# Side-chain substitutions in a minibinder for a Dendrobium HMA domain

The target was a heavy-metal-associated (HMA) domain-containing protein from Dendrobium, possibly just one domain of it.

Target sequence: MKQKITIKVQTNCDKGLIRNTMHSISSFKGVESIAVEGEDKDHFIIIGDGIDLIKLTKSLRKKFGHADILTVEPIMNQNDEISALMNDEENLENGF

Starting 63-residue minibinder: MSRAERAAERIARLLREATGRDYVVELIDEDGRPLVDDDEADARLRAFEENGTPPYAYIRRRN

A model of the two together, with the target as the first chain:
């Protein structure tokens, strides 16, 4: 079952580091998509199934120095998946 | 306290040990309802303990 993981990191707006990190995360088992959000590009939005939360967090901490899981939210249908990527608020919408 | 609630608290405790942050965890079924299947709750807890396999749940950092 798919989940949306939101992790906040501390960046220095280093585009090369962010790009390399997105590539590294894409090789984790179960990752289906990655987006970087926020004015400082410090929120990683990771969608997938069976992603190892601890390994993911430790990898990001190694690259950025600080990384914290903010939320993990299940995705119950594809409309919720799209809304989750576009919505910064909690998921309260009924897709029916 | 249900087994699902007990498992959720154990998962939150393990996340705190690994990350240093407090979390709220709610195990859910495929329909988004609170999980009531005790065997499934125990299975999700075991998987998280052994491999870090993420539970099907809502997880939120308290701050």
């Amino acid at each position: 079952m798919k989940q949306k993981i939101t992790i906040k990191v501390q960046t220095n707006c280093d585009k090369g580091l962010i790009r390399n990190t997105m590539h590294s995360i894409s090789s984790f088992k179960g990752v289906e998509s990655i987006a970087v959000e926020g004015e400082d590009k410090d929120h990683f939005i990771i969608i997938g199934d069976g992603i190892d939360l601890i390994k993911l967090t430790k990898s990001l901490r190694k690259k950025f120095g600080h990384a914290d899981i903010l939320t993990v939210e299940p995705i119950m249908n594809q409309n919720d998946e799209i809304s989750a990527l576009m919505n910064d608020e909690e998921n309260l919408e009924n897709g029916f | 306290m249900s087994r699902a609630e007990r498992a959720a608290e154990r998962i939150a405790r393990l996340l705190r040990e690994a990350t240093g942050r407090d979390y709220v965890v709610e195990l859910i079924d495929e329909d988004g309802r609170p999980l009531v299947d005790d065997d499934e709750a125990d299975a999700r807890l075991r998987a998280f303990e052994e491999n870090g396999t993420p539970p099907y749940a809502y997880i939120r950092r308290r701050n």

The target site included the strand from Asp68 to Pro74, the N-terminus, and the loop and helix from Gly50 to Arg61. All structures and binding outcomes here were computed, not measured. Each mutant was built on and compared with the current lead, initially the starting design.

## N51K

Binder Asn51, in the second helix, had no consistent target contact. Changing it to lysine made no appreciable difference in silico. Lys51 only grazed target Asp52, probably too little to matter.

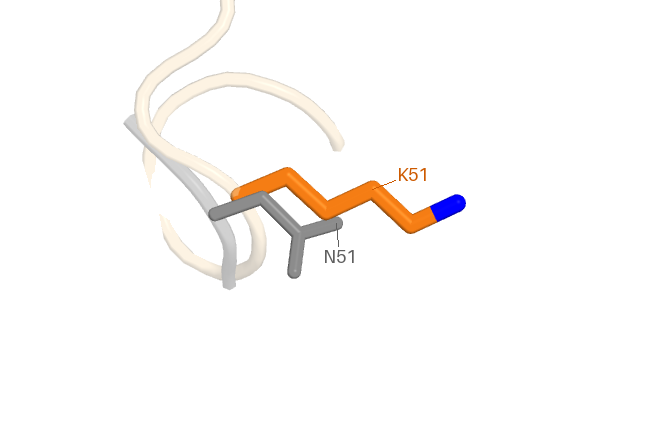
N51K, with no target residue near enough to draw; close-ups show old side chains in gray, new ones in orange and target residues in blue. Each close-up shows one of several predicted models, with close polar atoms joined by dashes; the text follows the consensus of the predictions, so the two can differ.

## T19D

Binder Thr19, in the first helix, hydrogen-bonded through its backbone to target Arg61. The aspartate mutant underperformed badly in silico and could not be placed reliably. Aspartate may have destabilized the helix, but the contacts left the cause open.

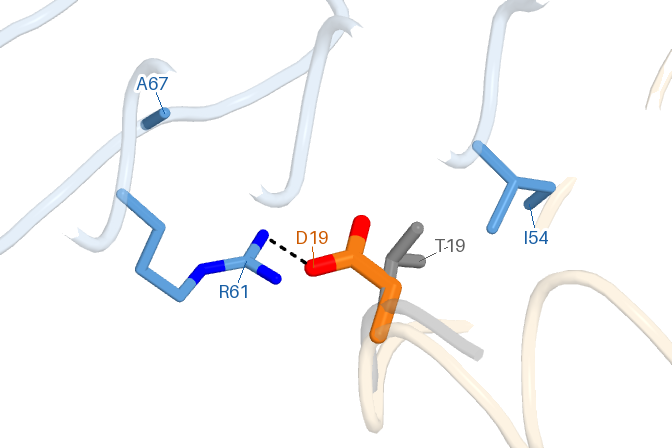
T19D with target Ile54, Arg61 and Ala67.

## R21A

Binder loop residue Arg21 lay against target Asp68 in a salt bridge. Trimming it to alanine left predicted binding about level. Ala21 made no lasting contact, suggesting that the bridge was dispensable.

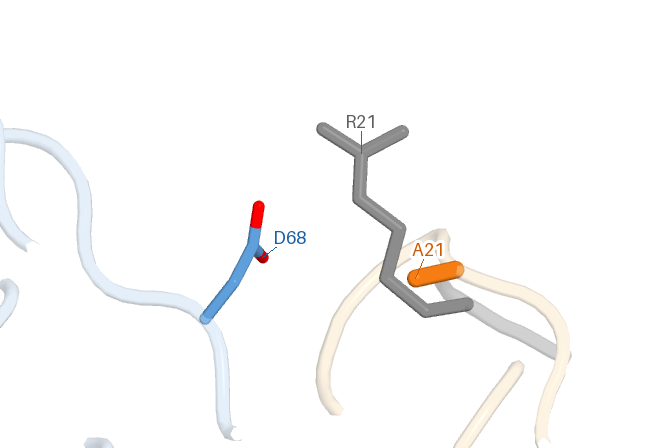
R21A with target Asp68.

## Y58G

Tyr58, in the binder's second strand, rested on target Glu73 and Pro74. Glycine was predicted to diminish binding. No dependable pose emerged, perhaps because glycine both removed the ring and loosened the strand.

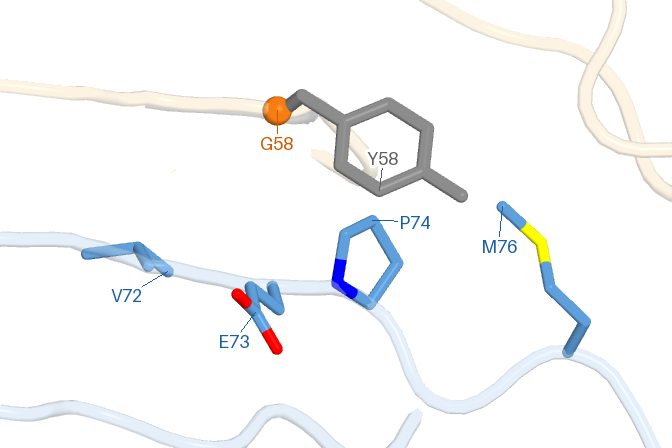
Y58G with target Val72, Glu73, Pro74 and Met76.

## R61E

Binder Arg61, on the same strand, formed a salt bridge with target Asp68, lay against Leu70 and hydrogen-bonded to it backbone to backbone. The charge reversal underperformed in silico. Its placement was uncertain, and repulsion from Asp68 was a plausible cause.

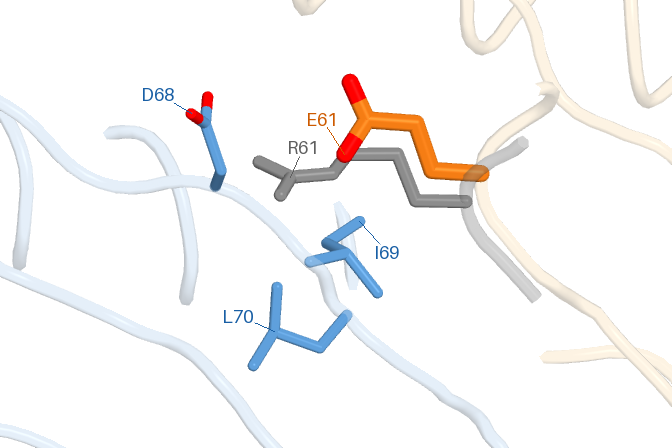
R61E with target Asp68, Ile69 and Leu70.

## P54V

Binder loop residue Pro54 nestled against target Gln3, Gly50 and Leu53. Valine was predicted to boost binding greatly, and this mutant became the current lead.

Val54 traded that packing for a backbone hydrogen bond to target Gln3. Binder Phe48 now met target Ile54, and binder Gly52 bonded to the target Leu53 backbone, although binder Tyr56 slipped off target Pro74. Removing proline's ring, which restricts the backbone and leaves no amide hydrogen, probably let the loop settle better.

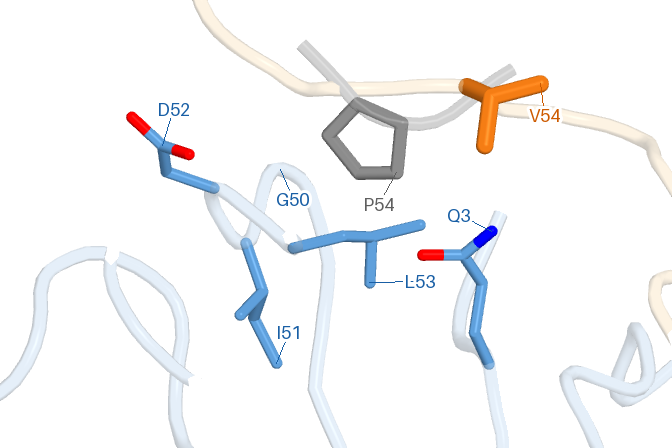
P54V with target Gln3, Gly50, Ile51, Asp52 and Leu53.

## I59K

Ile59, in the binder's second strand, touched target Val72 and paired with its backbone. With lysine, predicted binding fell sharply. No reliable pose was found, likely because a charged side chain suited this hydrophobic spot poorly.

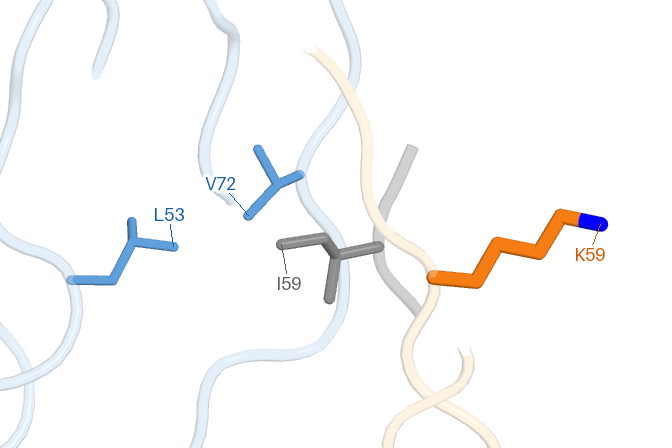
I59K laid onto the earlier design's pose, with target Leu53 and Val72.

## T53I

Binder loop residue Thr53 leaned on target Gly50. The isoleucine mutant roughly matched the current lead in silico and was not kept. Ile53 made the same contact, apparently gaining little from being more hydrophobic.

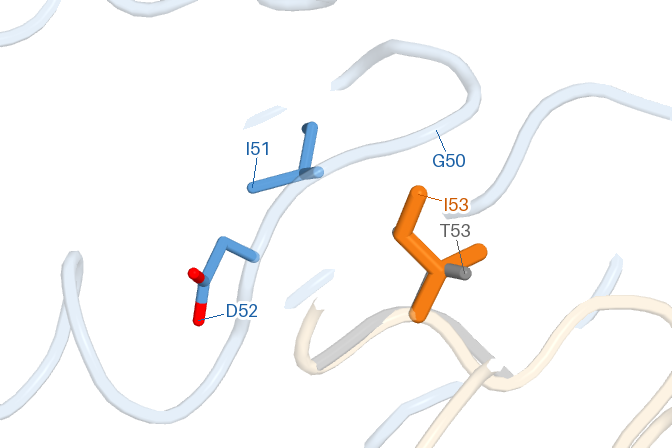
T53I with target Gly50, Ile51 and Asp52.

## R21E

This substitution reversed the charge of binder Arg21, still bridged to target Asp68. Predicted binding hardly moved. Glu21 touched Asp68 despite their like charges, perhaps because an exposed loop can accommodate such a mismatch.

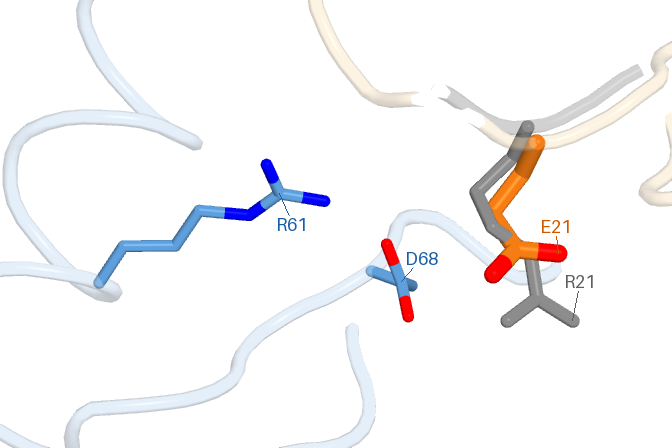
R21E with target Arg61 and Asp68.

## T53I/V54A

Binder Thr53 touched target Gly50, while binder Val54 made its backbone bond to target Gln3. The double mutant outperformed the current lead in silico and replaced it.

Both contacts persisted, so they did not explain the gain. Since T53I alone had been neutral, the smaller Ala54 probably helped, though it may have needed Ile53 beside it.

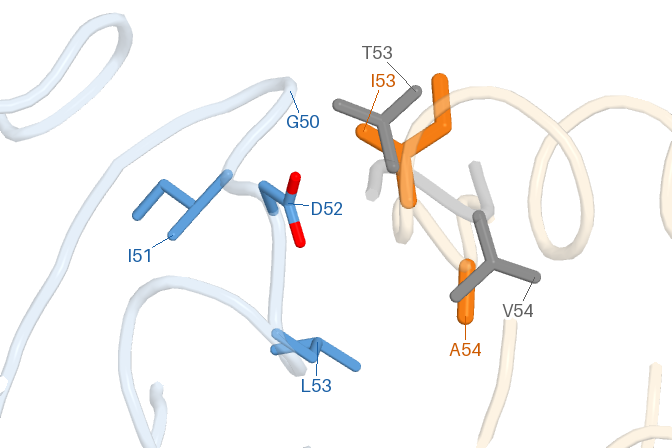
T53I/V54A with target Gly50, Ile51, Asp52 and Leu53.

## N51Y

In the current lead, binder Asn51 just brushed target Asp52. Tyrosine brought no real change in predicted binding. Like lysine earlier, it scarcely reached Asp52, suggesting a peripheral position.

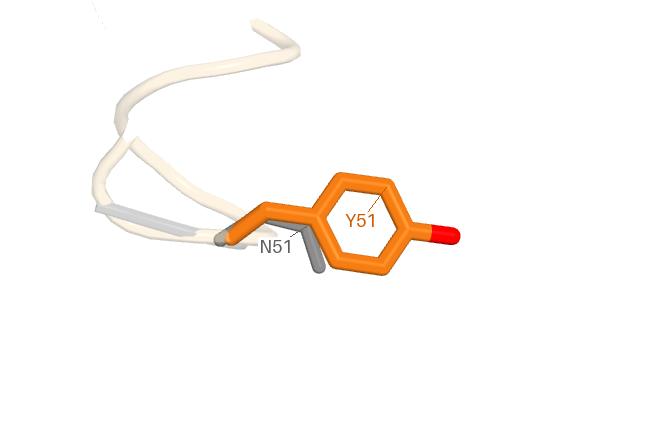
N51Y, with no target residue near enough to draw.

## I28V

Binder loop residue Ile28 sat against target Pro74. Valine was predicted to boost binding and was carried forward. Val28 kept that contact, while binder Tyr58 lost touch with target Glu73. The shorter side chain may have fitted more comfortably, but the contacts gave no clear reason.

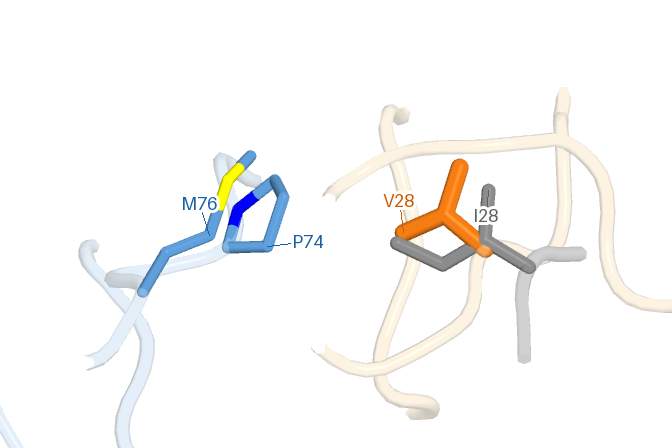
I28V with target Pro74 and Met76.

## Y56E

Binder loop residue Tyr56 now lay against target Met1 and Pro74 and hydrogen-bonded to the Ile75 backbone. Glutamate underperformed by a wide margin in silico.

Glu56 touched target Met1 and bonded to its backbone, but lost Pro74 and Ile75 and approached the like-charged Asp49. Binder Val28 also left Pro74, while binder Tyr58 regained Glu73. Lost aromatic packing and charge repulsion probably both contributed.

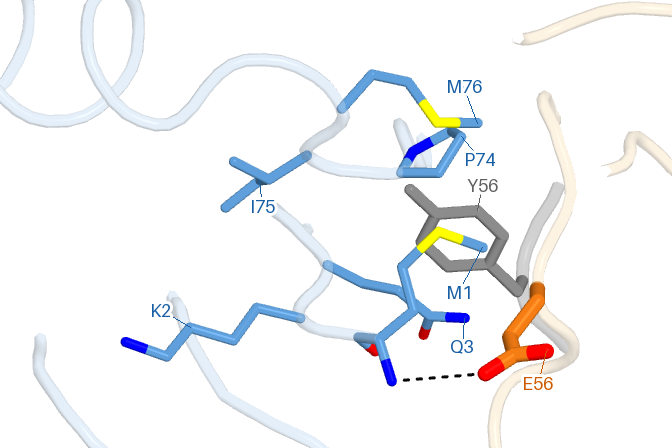
Y56E with target Met1, Lys2, Gln3, Pro74, Ile75 and Met76.

## Y23I

Tyr23, in the binder's first strand, pressed against target Ile69 and hydrogen-bonded to its backbone. Isoleucine was predicted to diminish binding severely. The mutant had no trustworthy pose, possibly because isoleucine lacks both tyrosine's reach and its hydroxyl.

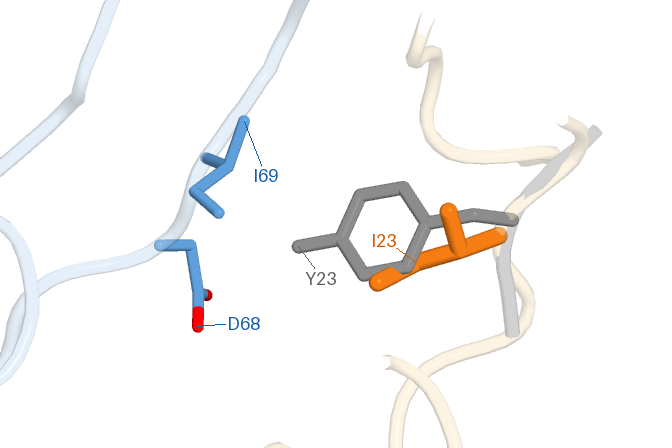
Y23I laid onto the earlier design's pose, with target Asp68 and Ile69.

## I59W

Here tryptophan replaced binder Ile59, the partner of target Val72. Predicted binding dropped steeply, and the binder could not be positioned with confidence. Taken with the lysine mutant, this suggested a snug site that needed a compact hydrophobic side chain.

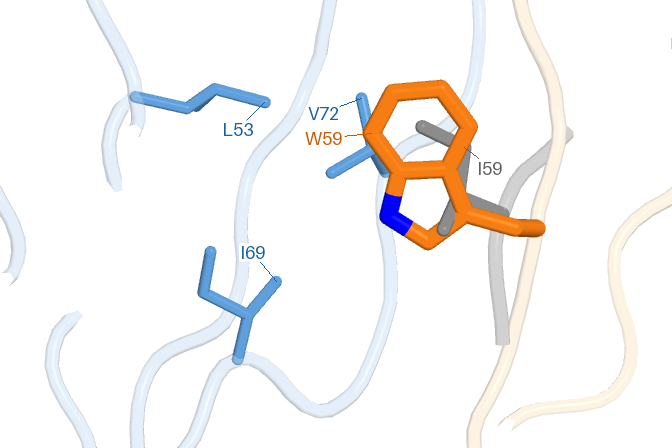
I59W with target Leu53, Ile69 and Val72.

## G52Y

Binder loop residue Gly52 shared a backbone hydrogen bond with target Leu53. The tyrosine mutant ran about even in silico and was not adopted.

Tyr52 kept the bond and added packing on target Asp52 and Ile54. Binder Ala18 and Tyr58 picked up target Ile54 and Glu73, respectively. However, binder Val28 lost target Pro74, binder Phe48 lost target Ile54, and binder Ala54 lost a backbone bond to target Ile51. Gains and losses seemingly cancelled.

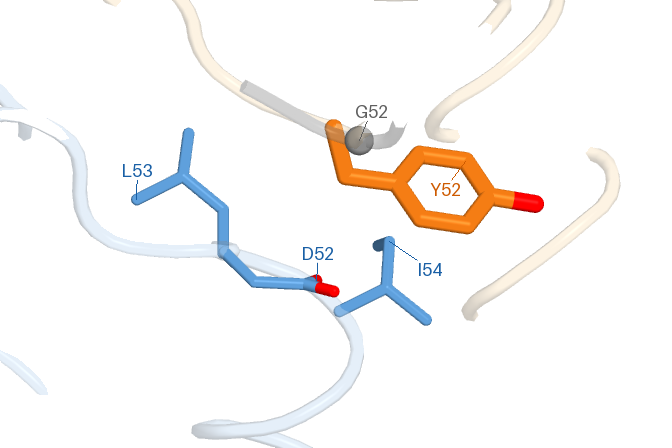
G52Y, with the old binder laid onto the new pose, beside target Asp52, Leu53 and Ile54.

## Y23F/E40Y

Binder Tyr23 held target Ile69 through packing and a hydrogen bond, while Glu40, in the binder's second helix, skimmed target Met1. Together, the substitutions were predicted to diminish binding drastically, leaving no credible pose. Losing the Tyr23 hydroxyl would fit the Y23I result, but E40Y could also have been responsible.

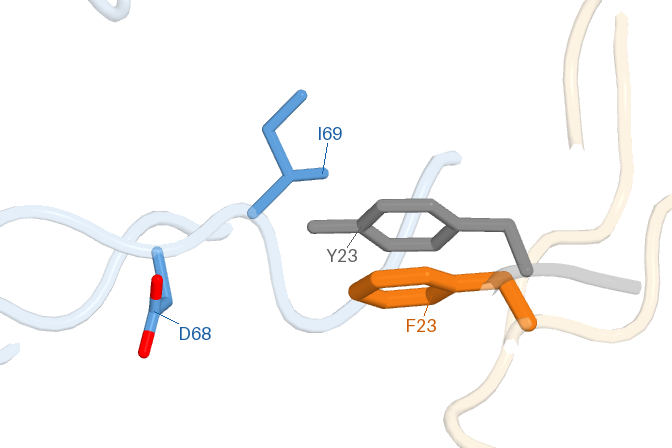
Y23F laid onto the earlier design's pose, with target Asp68 and Ile69.

## R61M

Binder Arg61 still bridged to target Asp68 and held Leu70. Methionine performed comparably in silico, so arginine stayed. Met61 lay against both residues and preserved the backbone bond to Leu70. The earlier glutamate therefore probably suffered from its negative charge more than from losing the bridge.

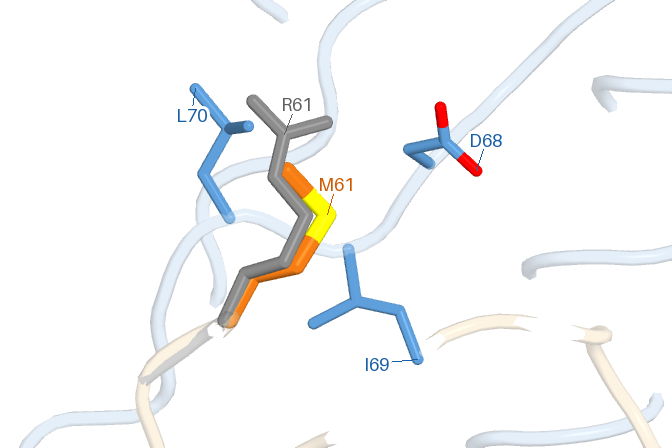
R61M with target Asp68, Ile69 and Leu70.

## The final design

The best design carried I28V, T53I and P54A, the last reached by way of valine. It far outperformed the starting design in silico, with a confidently predicted interface.

Final sequence: MSRAERAAERIARLLREATGRDYVVELVDEDGRPLVDDDEADARLRAFEENGIAPYAYIRRRN

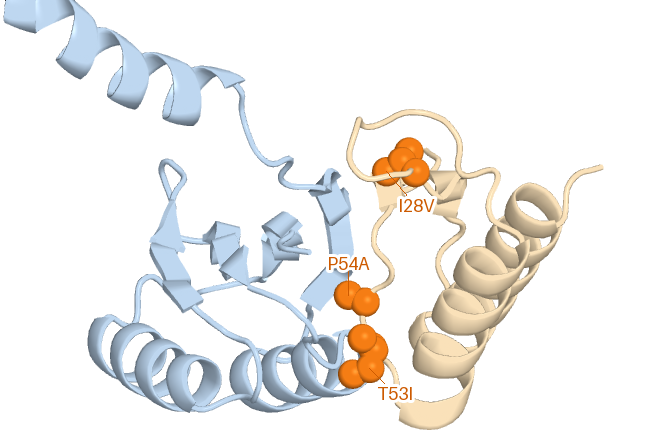
The final complex, with the target in pale blue, the binder in pale orange and side chains that differ from the start as orange spheres.

## What this target wants from a binder

The predictions favored a binder strand paired with the target backbone at Leu70 and Val72, with a compact hydrophobic residue, isoleucine, at binder position 59. They also favored tyrosines at binder position 23, against target Ile69, and at 56 and 58, around target Pro74, where valine at binder position 28 beat isoleucine.

Near target Gln3 and Gly50 to Leu53, they favored a backbone-bonding loop without proline at binder position 54, ideally alanine there alongside Ile53. Salt bridges to target Asp68 appeared individually optional, and binder positions 21, 51 and 52 tolerated the substitutions tried.

The predictions argued against acidic residues at binder positions 19, 56 and 61, lysine or tryptophan at 59, glycine at 58, and replacing Tyr23.